Minibinder variants against Pseudomonas thioredoxin

Target thioredoxin: MIFTSRGCAACRYARQQLPRLRLPVERLVWIDAQENFGLVQRYEVFQLPALFLVQNGEFFGALHTSLTPADLRQALTEALARAPEELP

Starting binder, 94 residues: RPLSRAERRLIGLPKMMMQLAADEAPDDEEGRAALARRYEEVVRLVAGRESARRIEREFRELYRELARHLSNPAALDYMQRGRRRLLREIAREQ

The predicted pose of the binder on its target:
């Protein structure tokens, strides 16, 4: 899950670059923050882009990482190694 | 020194609101520039570890200006609640 807006430069970078990466996830789900404030509130989003990992129907929480391929892959690998979390 | 997590969140919220304001008025370059100048001043105060009272005052001014550029009621409500929460977190760190 990736919270974004059009006015966010890092979000535009993410939309262009992340689909080109081989990541250990099934798909990228993009959530426009302007259209989804119920989710923004529920997930306590205070910056954009905001990344959350869902895999095989399980929630693994927020990712706090740079959007470089190396950092992002490491953050995903580390998150998948932890126990799943409760949904917000 | 690097910003703490609470400090990064405190400056993140108004930046997110500025990004949403840009969505609503993409052709308002002057409005965006004015908000950016005010935001940069607030970031300097946070990085300079100014008092919580001075930071709160400057954030209040920034949020008042942002409210003039946002029309989405959900965004305005979220901004007001987030401001209070994050300023309390910073005060607890000081």
């Amino acid at each position: 899950m990736i919270f974004t807006s059009r006015g966010c430069a890092a979000c535009r970078y993410a939309r262009q670059q992340l689909p080109r990466l081989r990541l250990p996830v099934e798909r990228l789900v993009w959530i426009d923050a302007q259209e989804n404030f119920g989710l923004v509130q529920r997930y306590e989003v205070f910056q954009l882009p905001a990344l959350f990992l869902v895999q095989n129907g399980e929630f693994f929480g927020a990712l706090h990482t740079s959007l470089t391929p190396a950092d992002l892959r490491q953050a995903l690998t580390e998150a998948l190694a932890r126990a799943p979390e409760e949904l917000p | 020194r690097p910003l703490s997590r609470a400090e990064r969140r405190l400056i993140g919220l108004p930046k997110m609101m500025m990004q949403l304001a840009a969505d609503e008025a993409p052709d308002d370059e002057e409005g965006r520039a004015a908000l950016a100048r005010r935001y940069e001043e607030v970031v300097r105060l946070v990085a300079g570890r100014e008092s919580a009272r001075r930071i709160e005052r400057e954030f209040r001014e920034l949020y008042r200006e942002l409210a003039r550029h946002l029309s989405n009621p959900a965004a305005l409500d979220y901004m007001q609640r987030g401001r209070r929460r994050l300023l309390r977190e910073i005060a607890r760190e000081q």

The site on the target comprises a helix bearing Phe37, Val40 and Gln41, a loop from Glu44 to Leu48, and further loop residues around Gly7 and Gln34. From binder helix 1, Arg9 and Leu13 lie against target Phe46, Met16 runs along the same loop, Leu20 meets target Gln34 and Phe37, and Gln19 and Asp23 reach target Gly7. Binder helix 4 contributes Ala75, Tyr78, Arg85 and Leu86.

All structures and outcomes here are computed predictions, not measurements. Each variant is compared with the parent, the best design so far, and edited residues always belong to the binder.

1. Ala75→Phe enlarges a helix 4 residue that rests on target Phe37. The predicted effect is negative. The binder shifts, bringing Phe75 against target Val29 and Ile31, and its Met16 against target Val54 and Leu87. The ring is probably too bulky to fit beside Phe37 in the original arrangement.

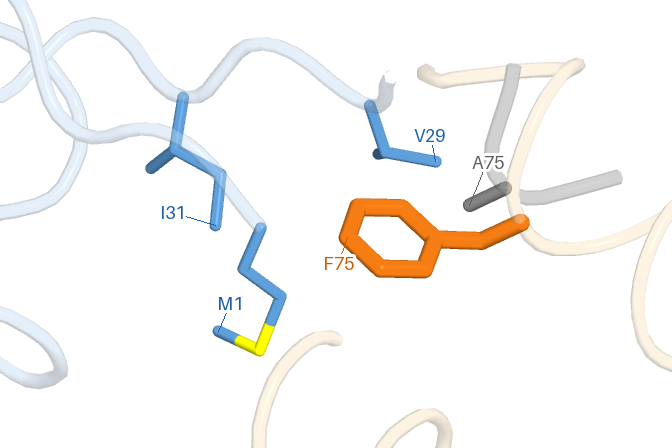
Ala75→Phe near target Met1, Val29 and Ile31, with the parent overlaid on the variant, the old side chain gray, the new one orange and target residues blue. Dashes in these pictures mark polar contacts in a single prediction; the text goes by what most predictions agree on, which may be fewer bonds.

2. Ala75→Asp puts a charge at the same contact with target Phe37. This variant is far inferior by the score and has no reliable placement on the target. A likely cause is that a carboxylate against an aromatic ring loses water without gaining a polar partner.

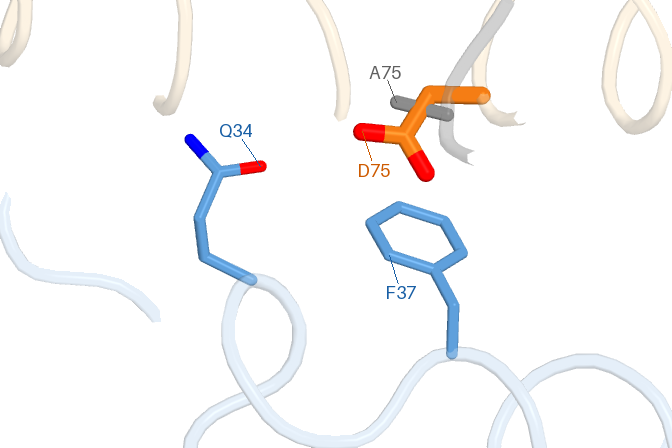
Ala75→Asp, overlaid on the parent's pose, beside target Gln34 and Phe37.

3. Ala47→Glu alters a helix 2 position with no consistent target contact. The predicted effect is positive, and the variant becomes the parent. Glu47 also stays off the target, but binder Glu24 gains a hydrogen bond to target Gln34. The benefit appears indirect, and the contacts do not show how it arises.

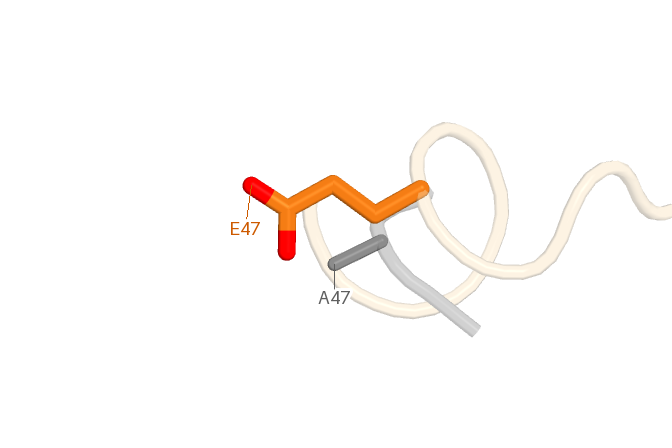
Ala47→Glu, with no target residue near enough to draw.

4. Arg9→Ile + Leu20→Gln + Leu86→Trp edits both contact helices. Arg9 and Leu86 touch target Phe46, while Leu20 lies against target Gln34 and Phe37. The predicted effect is strongly negative, and no dependable pose emerges. Lost hydrophobic cover on Phe37 or crowding at Phe46 could be responsible, but the edits cannot be separated.

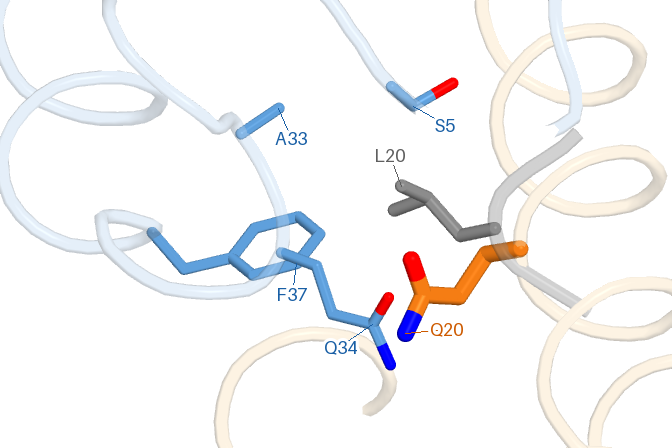
Leu20→Gln with target Ser5, Ala33, Gln34 and Phe37.

5. Met16→Tyr replaces the helix 1 side chain that lies along target Val45, Phe46, Gln47 and Leu48. By the score, the result is far inferior. The binder's position becomes uncertain, suggesting that flexible methionine follows this loop in a way a rigid, hydroxyl-bearing ring cannot.

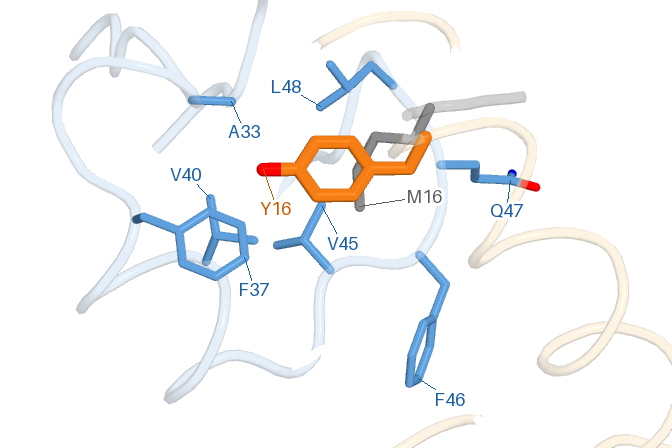
Met16→Tyr among target Phe37, Val40 and Val45 through Leu48.

6. Met16→Val + Glu24→Leu + Arg81→Tyr changes that same methionine, the helix 1 hydrogen-bond partner of target Gln34, and a helix 4 residue that grazes target Gln41. A large negative effect is predicted, with no well-defined complex. Valine may be too short to span the loop, and leucine cannot supply the side-chain hydrogen bond, though neither explanation is tested alone.

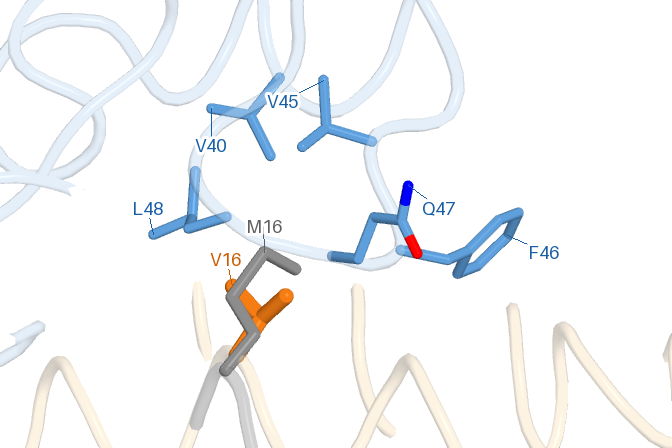
Met16→Val with target Val40 and Val45 through Leu48.

7. Tyr78→Trp swaps an aromatic residue on helix 4. The tyrosine contacts target Phe37, Val40, Gln41, Glu44, Val45 and Phe46, and hydrogen-bonds to the Val45 backbone. The variant is far inferior by the score. The binder docks differently, with Trp78 against target Arg27, Val54 and Gly57. The original site probably suits both the size of tyrosine and the position of its hydroxyl.

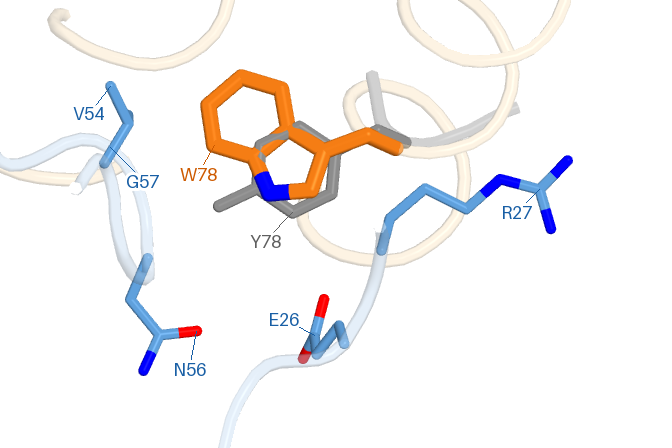
Tyr78→Trp near target Arg27, Val54 and Gly57, with the parent overlaid on the variant.

8. Arg81→Lys keeps the positive charge at a position only lightly in contact with target Gln41. The predicted effect is neutral, so the parent stays. Lys81 has no persistent target contact, while binder Met17 gains one with target Phe37. Arginine seems to offer little over lysine in this parent.

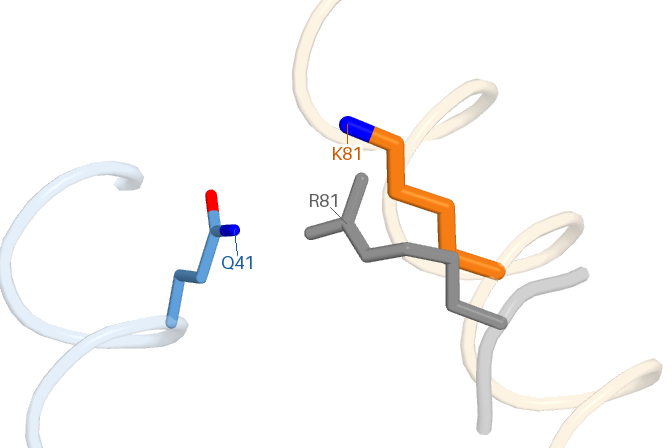
Arg81→Lys beside target Gln41.

9. Gly12→Val + Gln19→Ile + Glu24→Ser falls entirely on helix 1. Gly12 skims target Phe46, Gln19 rests on target Gly7 and Cys8, and Glu24 hydrogen-bonds to target Gln34. The predicted effect is strongly negative, and the binder cannot be placed reliably. Valine might crowd Phe46, isoleucine might suit the loop backbone poorly, or serine might fall short of Gln34.

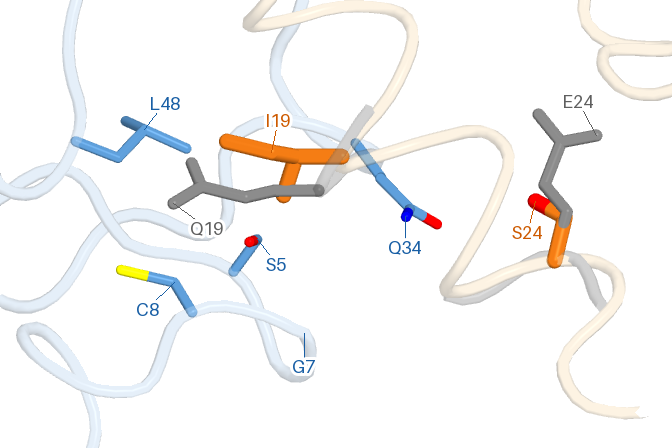
Gln19→Ile and Glu24→Ser with target Gly7, Cys8 and Gln34.

10. Leu20→Arg changes a helix 1 residue that covers target Gln34 and Phe37 and makes a backbone hydrogen bond with the former. The score marks it as far inferior, and the docking is unresolved. This single edit suggests that a long, charged side chain is a poor replacement for leucine's nonpolar surface against Phe37.

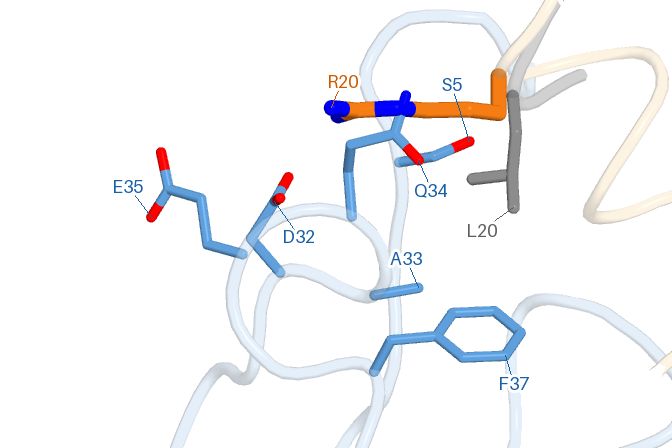
Leu20→Arg, overlaid on the parent's pose, near target Asp32, Gln34, Glu35 and Phe37.

11. Gln19→Ile + Glu24→Leu + Asn72→Val makes three polar residues hydrophobic. Gln19 meets target Gly7 and Cys8, Glu24 bonds to target Gln34, and Asn72, in a binder loop, brushes target Gln34 and Phe37. The variant is far inferior by the score, with no trustworthy pose. This edge of the site may need polar partners, although no single edit can be blamed.

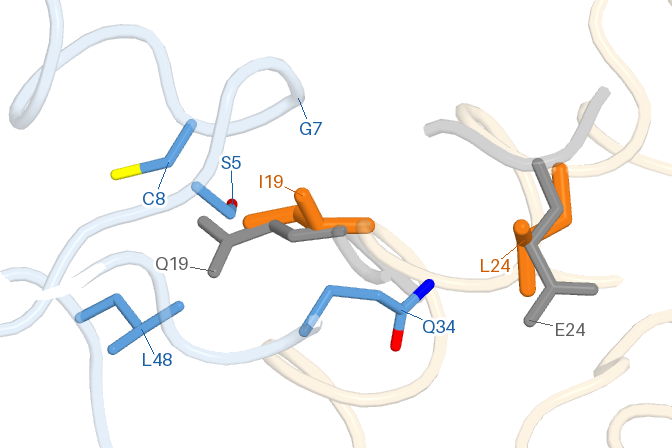
Gln19→Ile and Glu24→Leu, overlaid on the parent's pose, with target Gly7, Cys8 and Gln34.

12. Arg9→Lys exchanges basic residues where helix 1 lies against target Phe46. The predicted effect is positive, and the edit is carried forward. Lys9 keeps that contact, binder Met17 gains one with target Phe37, and binder Tyr78 loses its packing against target Val40 and Val45. The slimmer lysine may fit more easily beside Phe46. The Met17 contact is unlikely to be the whole reason, since it also appears in the neutral variant 8.

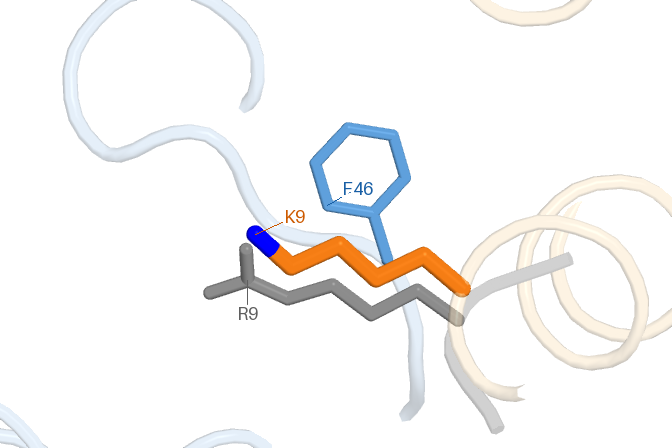
Arg9→Lys beside target Phe46.

13. Glu30→Ala removes a charge from helix 2, at a position without lasting target contact. The score is essentially unchanged, and the edit is not kept. Ala30 likewise stays clear of the target. Binder Leu20 loses its backbone hydrogen bond with target Gln34, apparently at little cost.

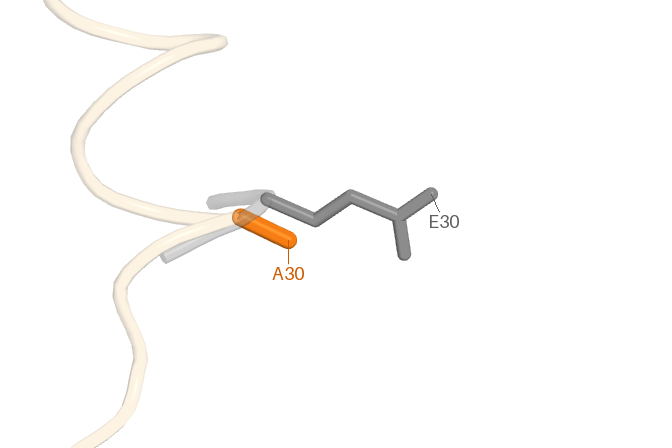
Glu30→Ala, with no target residue within drawing range.

14. Asn72→Ala trims the loop residue at the fringe of target Gln34 and Phe37. Here the predicted effect is negative. Ala72 retains only a faint contact with Gln34, and binder Leu20 again loses its backbone hydrogen bond. Variant 13 tolerates that loss, so the cause may instead be asparagine's light contact with Phe37 or its role in shaping the loop before helix 4.

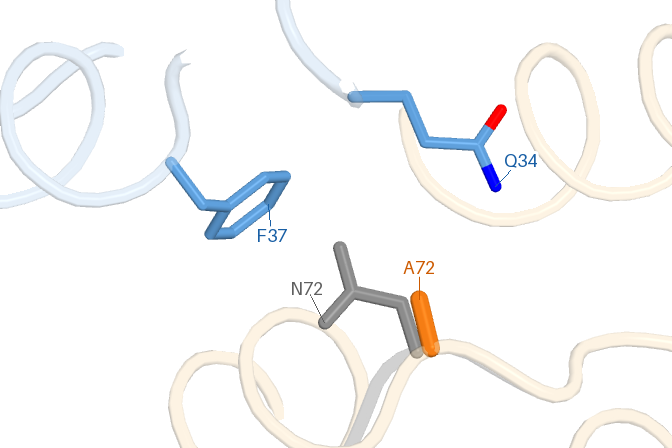
Asn72→Ala with target Gln34 and Phe37.

15. Val42→Ile + Ala75→Ile + Gly82→Asn enlarges three residues. Ala75 rests on target Phe37, while Val42 on helix 2 and Gly82 on helix 4 have no regular target contact. Superior by the score, this variant becomes the parent. Ile75 sits on Phe37, Asn82 reaches target Phe46, and Ile42 remains outside the interface. Binder Arg81 gains a hydrogen bond to target Gln41, while binder Met17 and Ala74 lose their packing on Phe37 and binder Arg85 loses its salt bridge to target Glu44. A closer fit around the two target rings may outweigh these losses, but the credit belongs to the edits as a set.

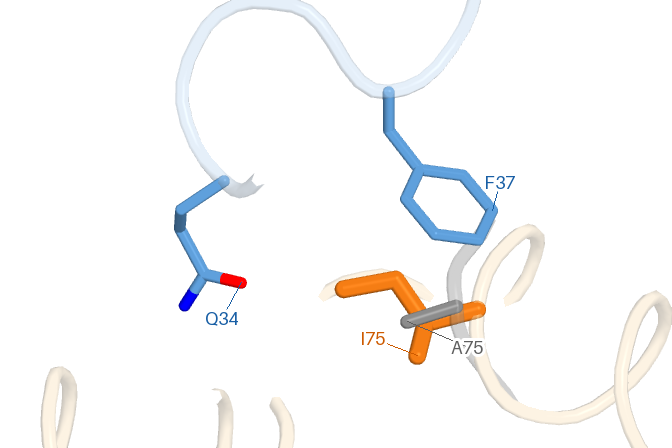
Ala75→Ile with target Gln34 and Phe37.

16. Ala74→Thr + Asn82→Asp + Arg85→Gln alters helix 4. Ala74 grazes target Phe37 and Gln41, Asn82 lies against target Phe46, and Arg85 just reaches that same ring. The predicted effect is strongly negative, leaving no reliable docking. A carboxylate beside Phe46 is a plausible cause, echoing Asp75 beside Phe37, though the other edits may contribute.

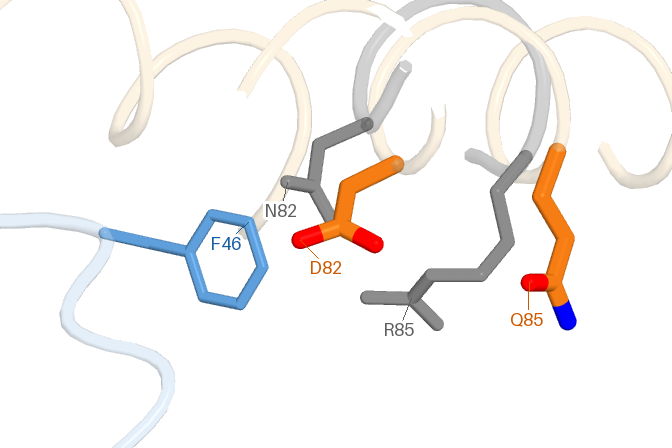
Asn82→Asp and Arg85→Gln, overlaid on the parent's pose, beside target Phe46.

17. Gln19→Asn shortens the helix 1 side chain at target Gly7 and Cys8 by one methylene. The variant is inferior by the score. Asn19 touches the same residues, so the contacts do not explain the drop. Glutamine's longer reach or greater preference for helices may matter.

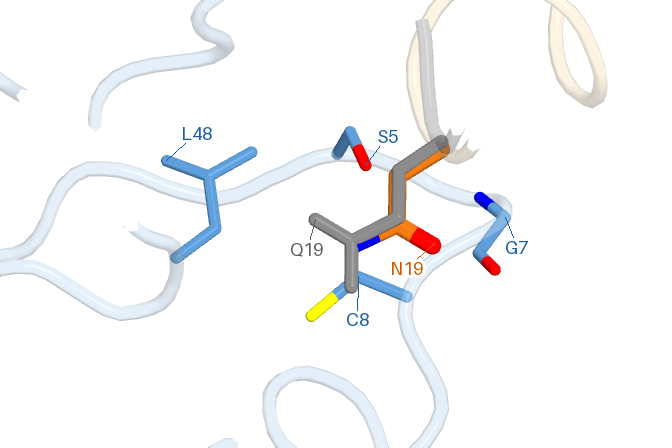
Gln19→Asn with target Ser5, Gly7, Cys8 and Leu48.

18. Gln19→Val + Leu20→Met + Leu86→Asp changes residues across the site: Gln19 at target Gly7 and Cys8, Leu20 at target Gln34 and Phe37, and Leu86 at target Phe46. The predicted effect is large and negative, and the binder's placement is uncertain. Aspartate again replaces a residue beside an aromatic ring, and β-branched valine may weaken helix 1, but their shares are unknown.

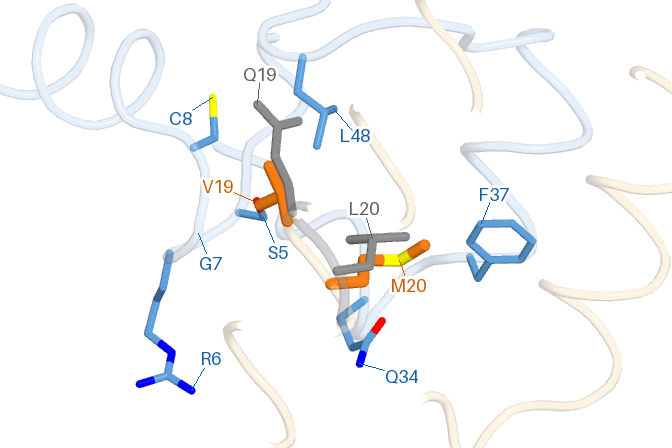
Leu20→Met and Gln19→Val, overlaid on the parent's pose, with target Gly7, Cys8, Gln34 and Phe37.

The best design is variant 15, which carries Arg9→Lys + Val42→Ile + Ala47→Glu + Ala75→Ile + Gly82→Asn relative to the start. It is far superior to the starting binder by the score, and its interface is predicted with confidence.

Final binder: RPLSRAERKLIGLPKMMMQLAADEAPDDEEGRAALARRYEEIVRLVEGRESARRIEREFRELYRELARHLSNPAILDYMQRNRRRLLREIAREQ

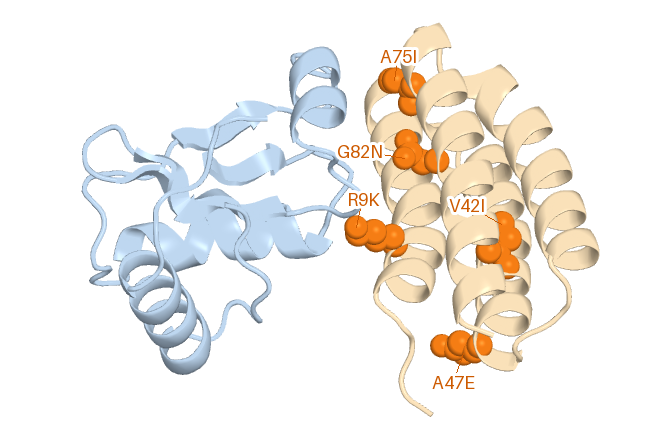
The whole final complex, with the target pale blue, the binder pale orange and side chains that differ from the start as orange spheres.

The predictions favor a binder that covers target Phe37 and Phe46 with two helices. Binder Lys9, Leu13, Asn82 and Leu86 surround Phe46, with Leu13 adding a backbone-to-backbone hydrogen bond, and lysine is preferred to arginine at position 9. Binder Leu20, Ile75 and Tyr78 cover Phe37, where medium-sized aliphatic side chains appear to suit positions 20 and 75. Single edits argue most strongly for keeping flexible Met16 along the target's Val45 to Leu48 loop, nonpolar Leu20, and Tyr78 with its hydrogen bond to the target Val45 backbone.

Around these contacts, the favored design stays polar. Binder Gln19 meets target Gly7 and Cys8, and Asn72 is preferred to alanine in the binder loop. Hydrogen bonds join binder Glu24 to target Gln34, binder Arg81 to target Gln41, and binder Asp23 to the target Arg6 backbone, although Asp23 also sits near the like charge of target Asp32. The salt bridge to target Glu44 appears dispensable.

The predictions disfavor larger aromatic side chains at binder positions 16, 75 and 78, charges facing target Phe37 from positions 20 or 75, and a shorter amide at 19. They also weigh against aspartate beside target Phe46 and hydrophobic replacements along the polar edge, though that evidence comes only from combined edits.